Shaping a minibinder for a phage head-tail joining domain

A tryptophan on a beta strand, accompanied by a proline, a phenylalanine, a tyrosine and several arginines, marks the site considered here on the phage head-tail joining protein domain-containing protein of Stratiformator vulcanicus. All structures, and every rise or fall in binding, come from computation and have not been checked by experiment.

Target sequence: MGIIDRASGLRAATAVRLRGVSVSYRRKDGTTESVVAAPGRTDHADVDGNGGTVTVRSDDWLIRPEDFTAQFGAAAVPVEGDRITFRGRVYRLQPFGGEPVYRPSDQDRRLWRMHSKDIGAEE

Starting binder, 84 residues: SEEEFLRYFFEGMKIGYESADFDLDLVLDGTVSKKELRETRDYLIKSRKEVLAGDLSKKTKKIVRKGYNNLIKLYEELIKLAKN

The two are predicted to dock like this:
Amino acid sequence: MGIIDRASGLRAATAVRLRGVSVSYRRKDGTTESVVAAPGRTDHADVDGNGGTVTVRSDDWLIRPEDFTAQFGAAAVPVEGDRITFRGRVYRLQPFGGEPVYRPSDQDRRLWRMHSKDIGAEE
Amino acid sequence: SEEEFLRYFFEGMKIGYESADFDLDLVLDGTVSKKELRETRDYLIKSRKEVLAGDLSKKTKKIVRKGYNNLIKLYEELIKLAKN
Repeated sequence: MGIIDRASGLRAATAVRLRGVSVSYRRKDGTTESVVAAPGRTDHADVDGNGGTVTVRSDDWLIRPEDFTAQFGAAAVPVEGDRITFRGRVYRLQPFGGEPVYRPSDQDRRLWRMHSKDIGAEE
Repeated sequence: SEEEFLRYFFEGMKIGYESADFDLDLVLDGTVSKKELRETRDYLIKSRKEVLAGDLSKKTKKIVRKGYNNLIKLYEELIKLAKN
């Protein structure tokens, strides 16, 4: 664990520390736990049916991988179809444009960015 | 180094502004309450306190405090806009 690892840990902790909120995360198998994540946004370039350019915006969640695996197990990763409930809204994890459901948010892989779509109010 | 810390701090501030943009949409459509926004503001205040308690130079702490204050102030404005 060198200087680079300490700096990366500080960056991840700083991001969560600045805007982390408790969200309810439900795996597709029904397993539900609270996790701390920071809400974010990404604009994705896409094309419409006529070949024109449109922007599709994902609702993103930035989380420390260790906070996720502490809740769901060492091998657990975000999967398309997983759901987040926050402030009475439900968000379904899914890929957007050319981006996968989640990706490392930085080159040091200390923070995951998960992409989701608001699918409505919590029942 | 403190230079690396500040670079990471500013990256975190960018995420904080992403989160505020997220919350603005919820304010405008009436989905989020003043209470929920106050909880976020209070979290930022707590986070500022924790970071400023760390081992940072006086110069760096001044920059950090200003960054947090700007984001906290933004959430105070969101609270004013929220309808309930």

The binder's first helix makes most of the contacts. Its Phe22 rests against target Trp61, Pro39, Arg41, Asp59, Phe86 and Tyr91, while its Glu11, Glu18, Asp21, Asp23 and Asp25 pair with target arginines. The second and third helices meet the target around Leu18 and Arg19. Each variant is built on and compared with the current lead, initially this starting design.

Q: What do p.Phe5Tyr and p.Glu11Phe do together in the first helix?

A: Predicted affinity is about the same, and neither change is kept. Binder position 5 loses its contact with target Leu10. Position 11 trades a salt bridge to target Arg11 for nonpolar contact with Ala15 and Leu111, so gains and losses may cancel.

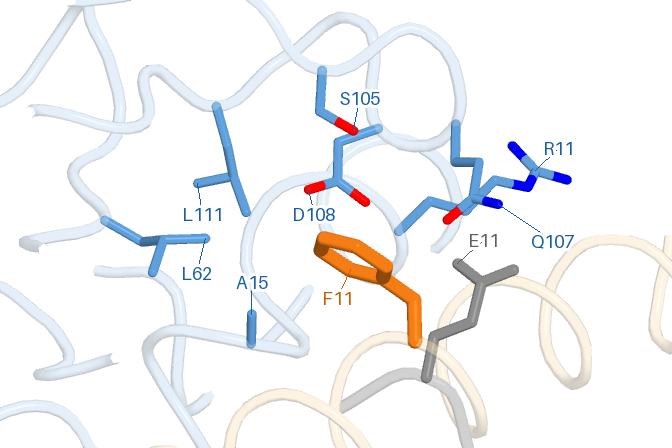
The p.Glu11Phe change, old side chain gray and new orange, with target residues including Arg11, Ala15 and Leu111 in blue. In every panel, a dashed line is a polar contact in that particular model; the discussion ignores those that don't recur across predictions.

Q: How does p.Glu18Tyr in the first helix fare with p.Tyr68Phe in the third?

A: The calculation strongly disfavors the pair. In the current lead, Glu18 lies against target Gly40, hydrogen-bonds to the Arg41 backbone and forms a salt bridge with Arg113, while binder Tyr68 touches target Leu18. The variant cannot be placed reliably, and the effects of the changes cannot be separated.

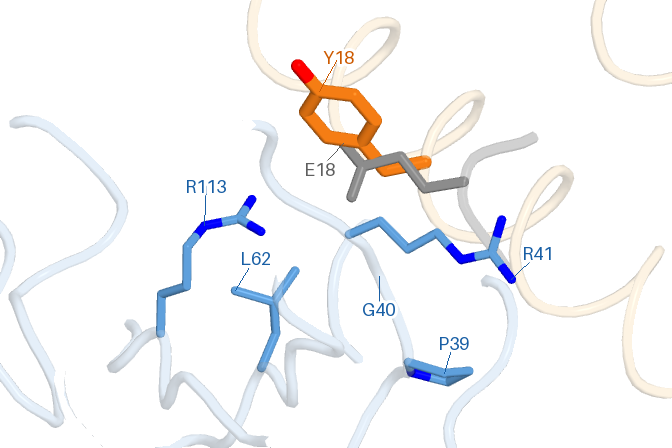
The p.Glu18Tyr change beside target Gly40, Arg41 and Arg113.

Q: What follows from the adjacent changes p.Phe22Ile and p.Asp23Asn?

A: Predicted affinity decreases sharply, and no dependable model of the complex emerges. The binder gives up both the ring that meets target Trp61 and the charge that pairs with target Arg19 and Arg87. Either loss could be responsible.

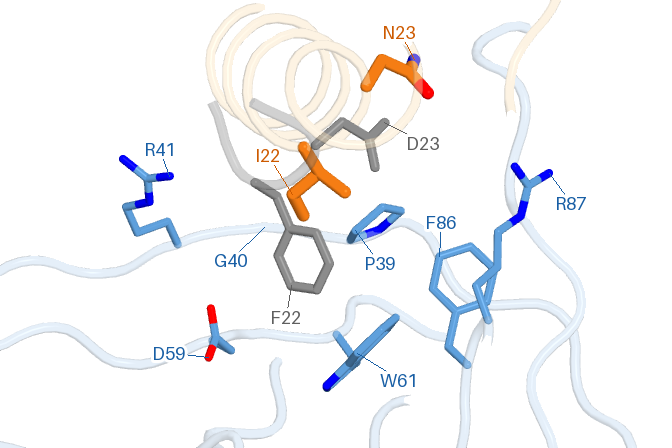
The p.Phe22Ile and p.Asp23Asn changes with target Pro39, Trp61, Phe86 and Arg87.

Q: What does p.Glu18Val do alone?

A: It underperforms in silico, with an uncertain binding geometry. Valine is short and uncharged, so it presumably cannot replace glutamate's polar links to target Arg41 and Arg113.

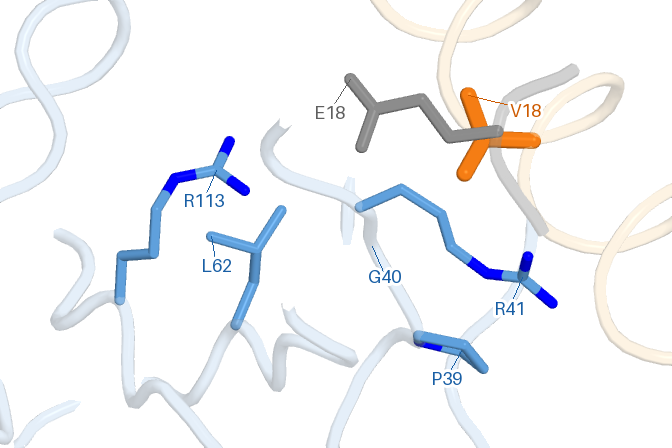
The p.Glu18Val change near target Gly40, Arg41 and Arg113.

Q: How does the first helix respond to p.Tyr8Leu?

A: The calculation has no clear preference, so tyrosine stays. Binder Tyr8 lies against target Ala7 and Arg11, whereas leucine meets target Leu10 and Arg110. One patch of contact seems to substitute for another.

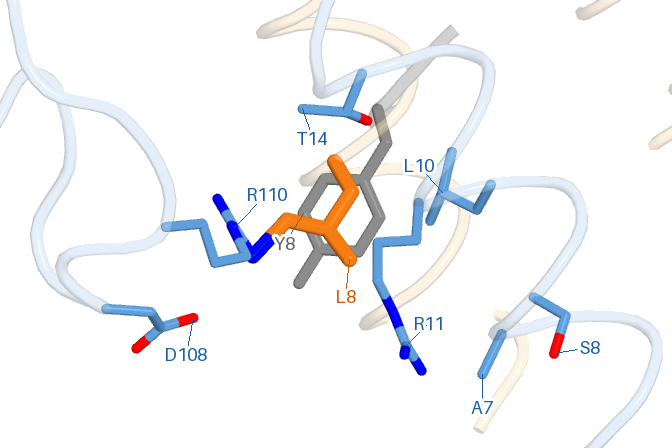
The p.Tyr8Leu change among target Ala7, Leu10, Arg11 and Arg110.

Q: And p.Leu44Ile, in the second helix?

A: This variant performs on a par with the current lead in silico and is not adopted. Both isomers touch target Leu18, which suggests that this hydrophobic contact tolerates either branching pattern.

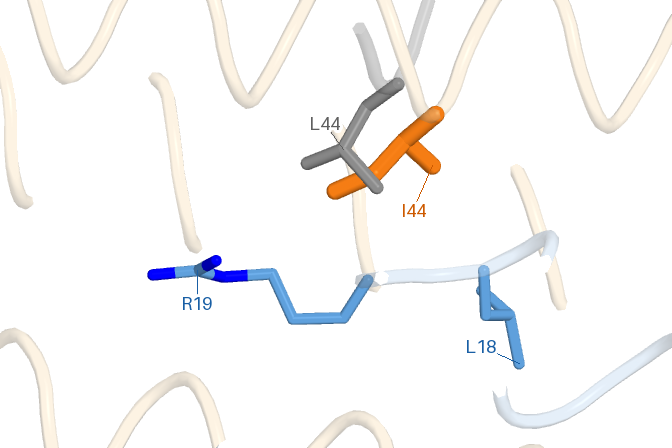
The p.Leu44Ile change beside target Leu18 and Arg19.

Q: What happens with p.Phe22Ile by itself?

A: It is heavily disfavored by the calculation, and the binder has no trustworthy placement. Binder Asp23 is intact here, so replacing the ring is enough to do the damage. A shorter, beta-branched side chain probably cannot cover the surface formed by target Pro39, Trp61, Phe86 and Tyr91.

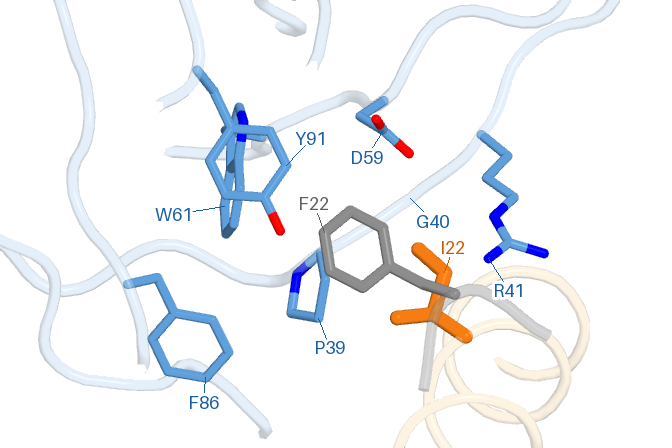
The p.Phe22Ile change with target Pro39, Trp61, Phe86 and Tyr91.

Q: What about p.Phe22Ser at the same position?

A: Predicted affinity again decreases steeply, leaving the bound arrangement in doubt. Small, polar serine would likely leave bare the target's aromatic patch, which phenylalanine covers.

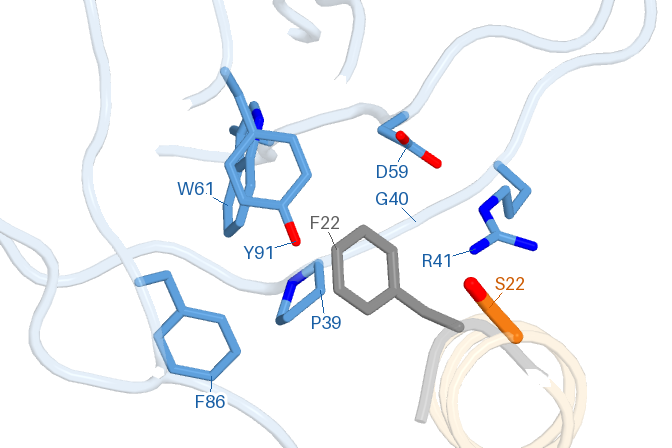
The p.Phe22Ser variant laid onto the earlier design's pose, with target Pro39, Trp61, Phe86 and Tyr91.

Q: How do p.Phe9Tyr and p.Glu18Ile fare in the first helix?

A: They underperform by a wide margin in silico, without a reliable pose. Binder Phe9 has no lasting target contact to lose, whereas isoleucine removes the carboxylate that pairs with target Arg113. Position 18 is the likelier cause, although this variant does not isolate it.

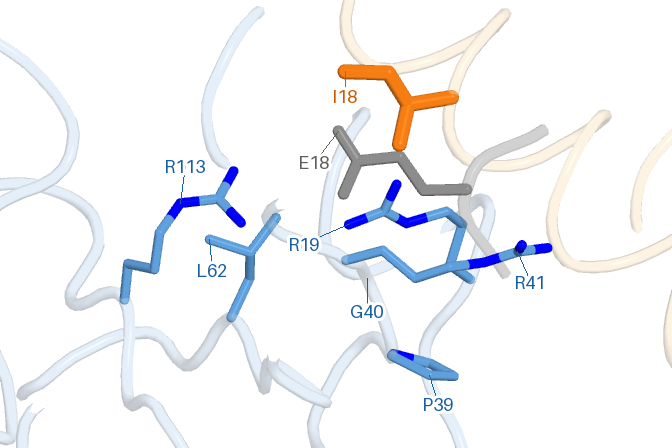
The p.Glu18Ile change near target Gly40, Arg41 and Arg113.

Q: What comes of p.Leu81Lys, near the end of the third helix?

A: Predicted affinity increases, and this variant becomes the current lead. Neither side chain keeps contact with the target, though elsewhere binder Leu26 now touches target Phe86. Any benefit appears indirect, and the contacts at position 81 do not explain it.

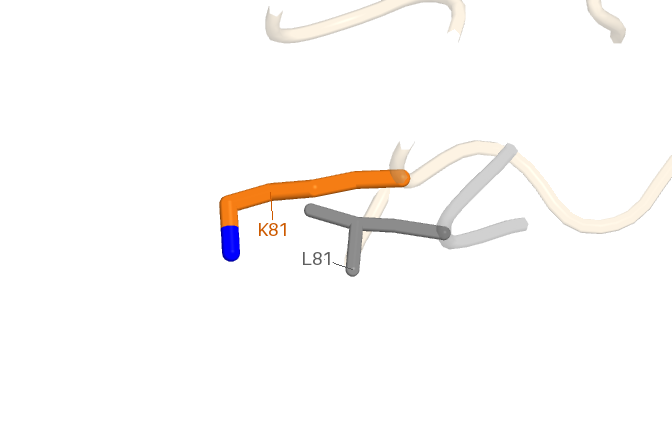
The p.Leu81Lys change, with no target residue close enough to draw.

Q: What is the effect of p.Glu18Asp?

A: The calculation strongly disfavors it. Aspartate still touches target Gly40 but loses the hydrogen bond to the Arg41 backbone and the salt bridge to Arg113. A new hydrogen bond from binder Tyr8 to target Asp108 does not make up the difference. The charge is unchanged and the side chain one carbon shorter, so reach appears to matter.

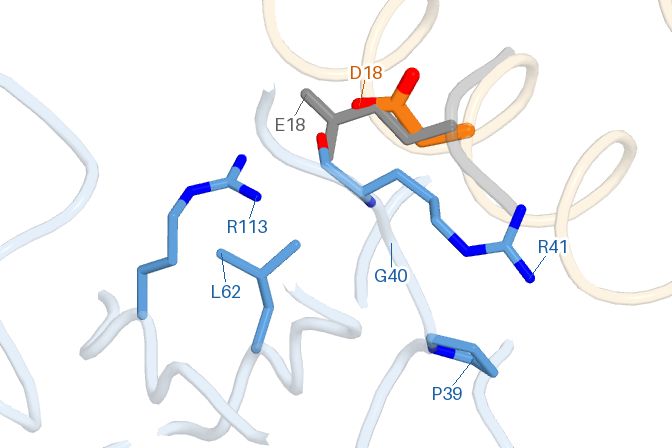
The p.Glu18Asp change beside target Gly40, Arg41 and Arg113.

Q: What does p.Ser19Arg do, one position along?

A: It brings a large decrease in predicted affinity. Serine hydrogen-bonds to the backbone of target Pro39. Arginine still touches that proline but bonds to the backbone of target Arg19 instead, placing like charges close together. Binder Phe22 also loses contact with target Asp59 and Tyr91, as does binder Leu26 with target Phe86. Bulk and repulsion may both disturb the fit.

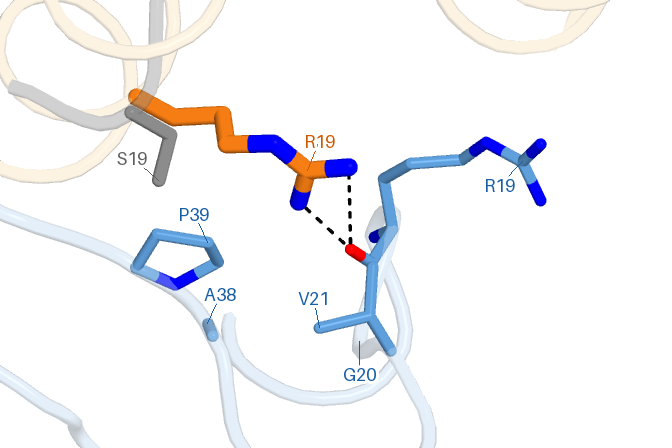
The p.Ser19Arg change with target Arg19, Ala38 and Pro39.

Q: How do p.Glu4Asp and p.Leu26Ser, both in the first helix, turn out?

A: The pair outperforms the current lead by a wide margin in silico, and both changes are carried forward. Binder position 4 has no stable target contact before or after. Position 26 leaves target Phe86 to lie against Arg87 and hydrogen-bond with it, a role suited to a small polar residue.

The binder also shifts, bringing its Phe5, Phe9 and Ile15 against target Ala15, Val16 and Leu18, respectively. Packing is lost between binder Phe22 and target Asp59, and between binder Glu36 and target Arg87. The new bond and the reseating are plausible contributors, but neither change is tested alone.

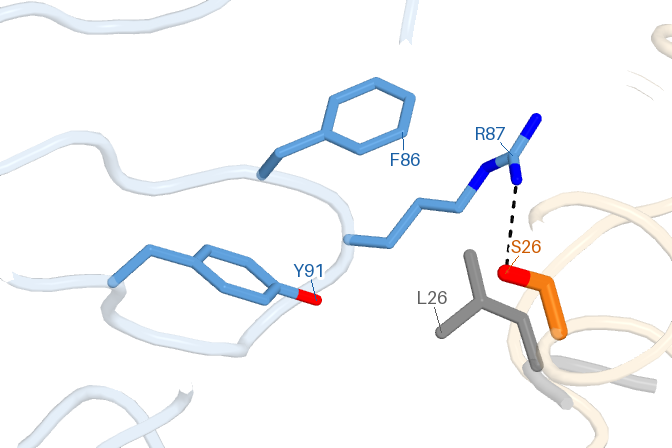
The p.Leu26Ser change beside target Phe86, Arg87 and Tyr91.

Q: What happens when p.Phe22Met is combined with p.Tyr43Leu in the second helix?

A: Predicted affinity decreases. Methionine retains target Pro39, Trp61 and Phe86 but loses Arg41 and Tyr91. Binder Tyr43 lies across target Arg17, Leu18 and Arg19, whereas leucine only grazes Arg17. The binder moves, and its Phe5, Tyr8 and Phe9 lose contacts too. Both rings may supply useful breadth, but their shares of the loss are unknown.

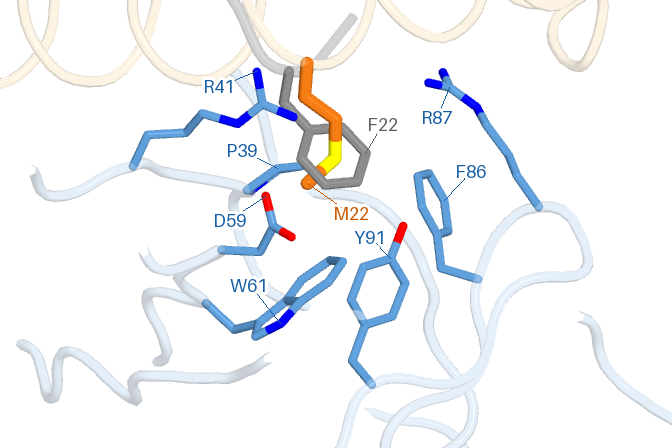
The p.Phe22Met change among target Pro39, Arg41, Trp61, Phe86 and Tyr91.

Q: How does p.Asp29Glu fare, late in the first helix?

A: It makes little difference to the calculation and is left behind. Neither acid engages the target steadily, and a contact between binder Tyr68 and target Val16 disappears at no evident cost.

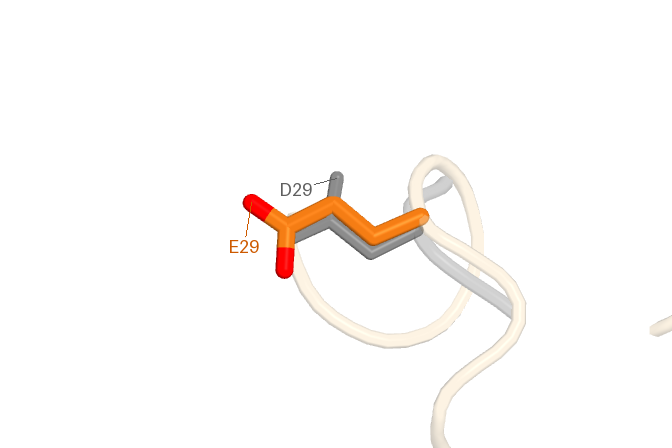
The p.Asp29Glu change, with no target residue near enough to show.

Q: What do p.Glu36Lys and p.Glu50Ser do in the second helix?

A: Together they greatly underperform in silico, and the binder's position becomes uncertain. In the current lead, Glu36 forms a salt bridge with target Arg87, as does binder Glu50 with target Arg17. Reversing one charge and removing the other probably spoils the match to this positive surface, though neither can be singled out.

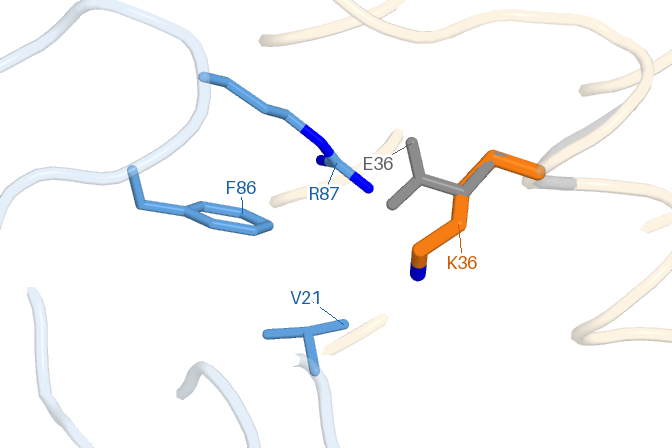
The p.Glu36Lys change, with the variant laid onto the earlier design's pose, near target Val21, Phe86 and Arg87.

Q: What does p.Phe5Tyr do on its own?

A: Predicted affinity holds roughly level, and phenylalanine remains. Either ring rests on target Ala15, so the added hydroxyl seems to offer little.

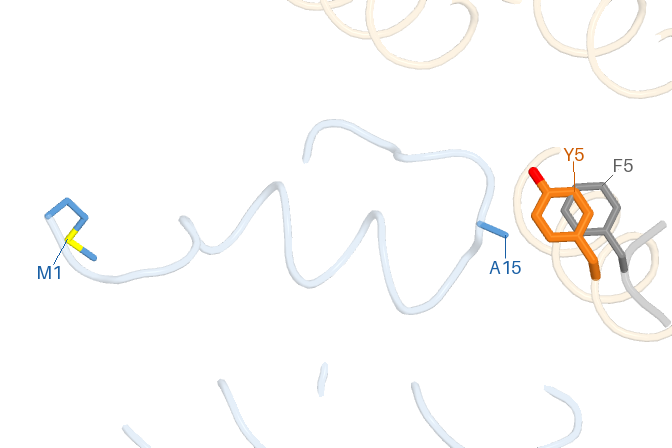
The p.Phe5Tyr change with target Met1 and Ala15.

Q: What comes of p.Leu28Lys in the first helix?

A: It is favored by the calculation and joins the current lead. Neither residue has a persistent target contact, but binder Glu18 no longer sits close to the like charge of target Asp60. Eased repulsion might contribute, although the contacts give no direct explanation.

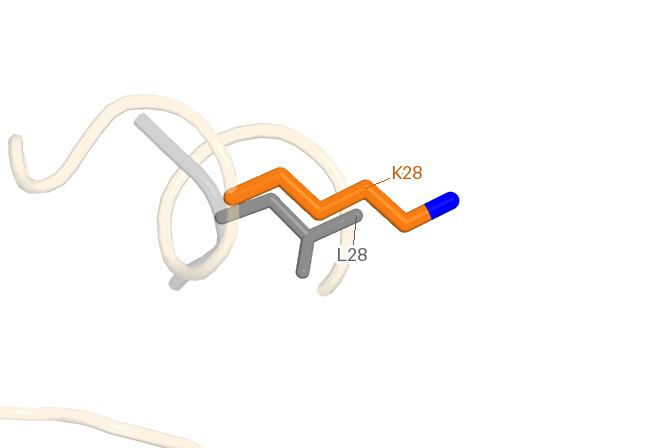
The p.Leu28Lys change, with no target residue within drawing range.

The best design overall carries p.Glu4Asp, p.Leu26Ser, p.Leu28Lys and p.Leu81Lys. It far outperforms the starting design in silico, and its interface is modelled with confidence.

Final sequence: SEEDFLRYFFEGMKIGYESADFDLDSVKDGTVSKKELRETRDYLIKSRKEVLAGDLSKKTKKIVRKGYNNLIKLYEELIKKAKN

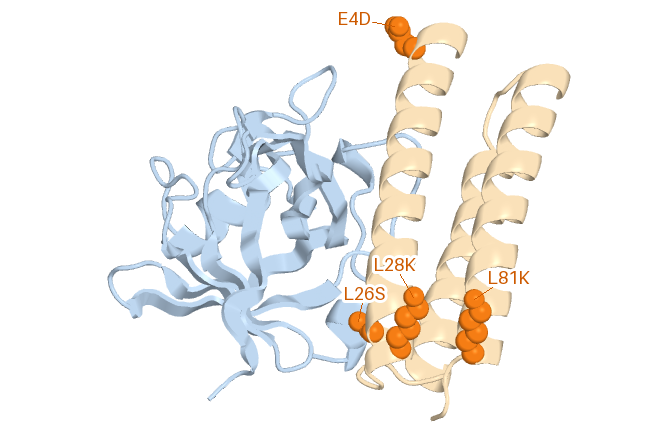
The whole final complex, target pale blue and binder pale orange, with side chains that differ from the start as orange spheres.

The predictions favor a binder built around Phe22 and Glu18. Position 22 suits a broad aromatic ring against target Pro39, Trp61, Phe86 and Tyr91. Position 18 suits an acid long enough to reach target Arg113 and the Arg41 backbone. Small polar side chains fit at binder positions 19 and 26, where serines hydrogen-bond to the target's Pro39 backbone and to Arg87, respectively.

Around this core, the favored design meets arginines with acids: binder Asp21 and Asp25 at target Arg41, binder Asp23 and Glu36 at target Arg87, and binder Glu50 at target Arg17. Binder Tyr43 covers target Arg17 and Leu18. Positions 5, 8 and 44 of the binder tolerate the changes tried, and lysine is preferred to leucine at 28 and 81, outside the contact surface. The calculations argue against shortening or neutralizing binder Glu18, removing the ring at 22 or placing arginine at 19, and, from combined changes only, against stripping the second helix of its arginine-facing acids.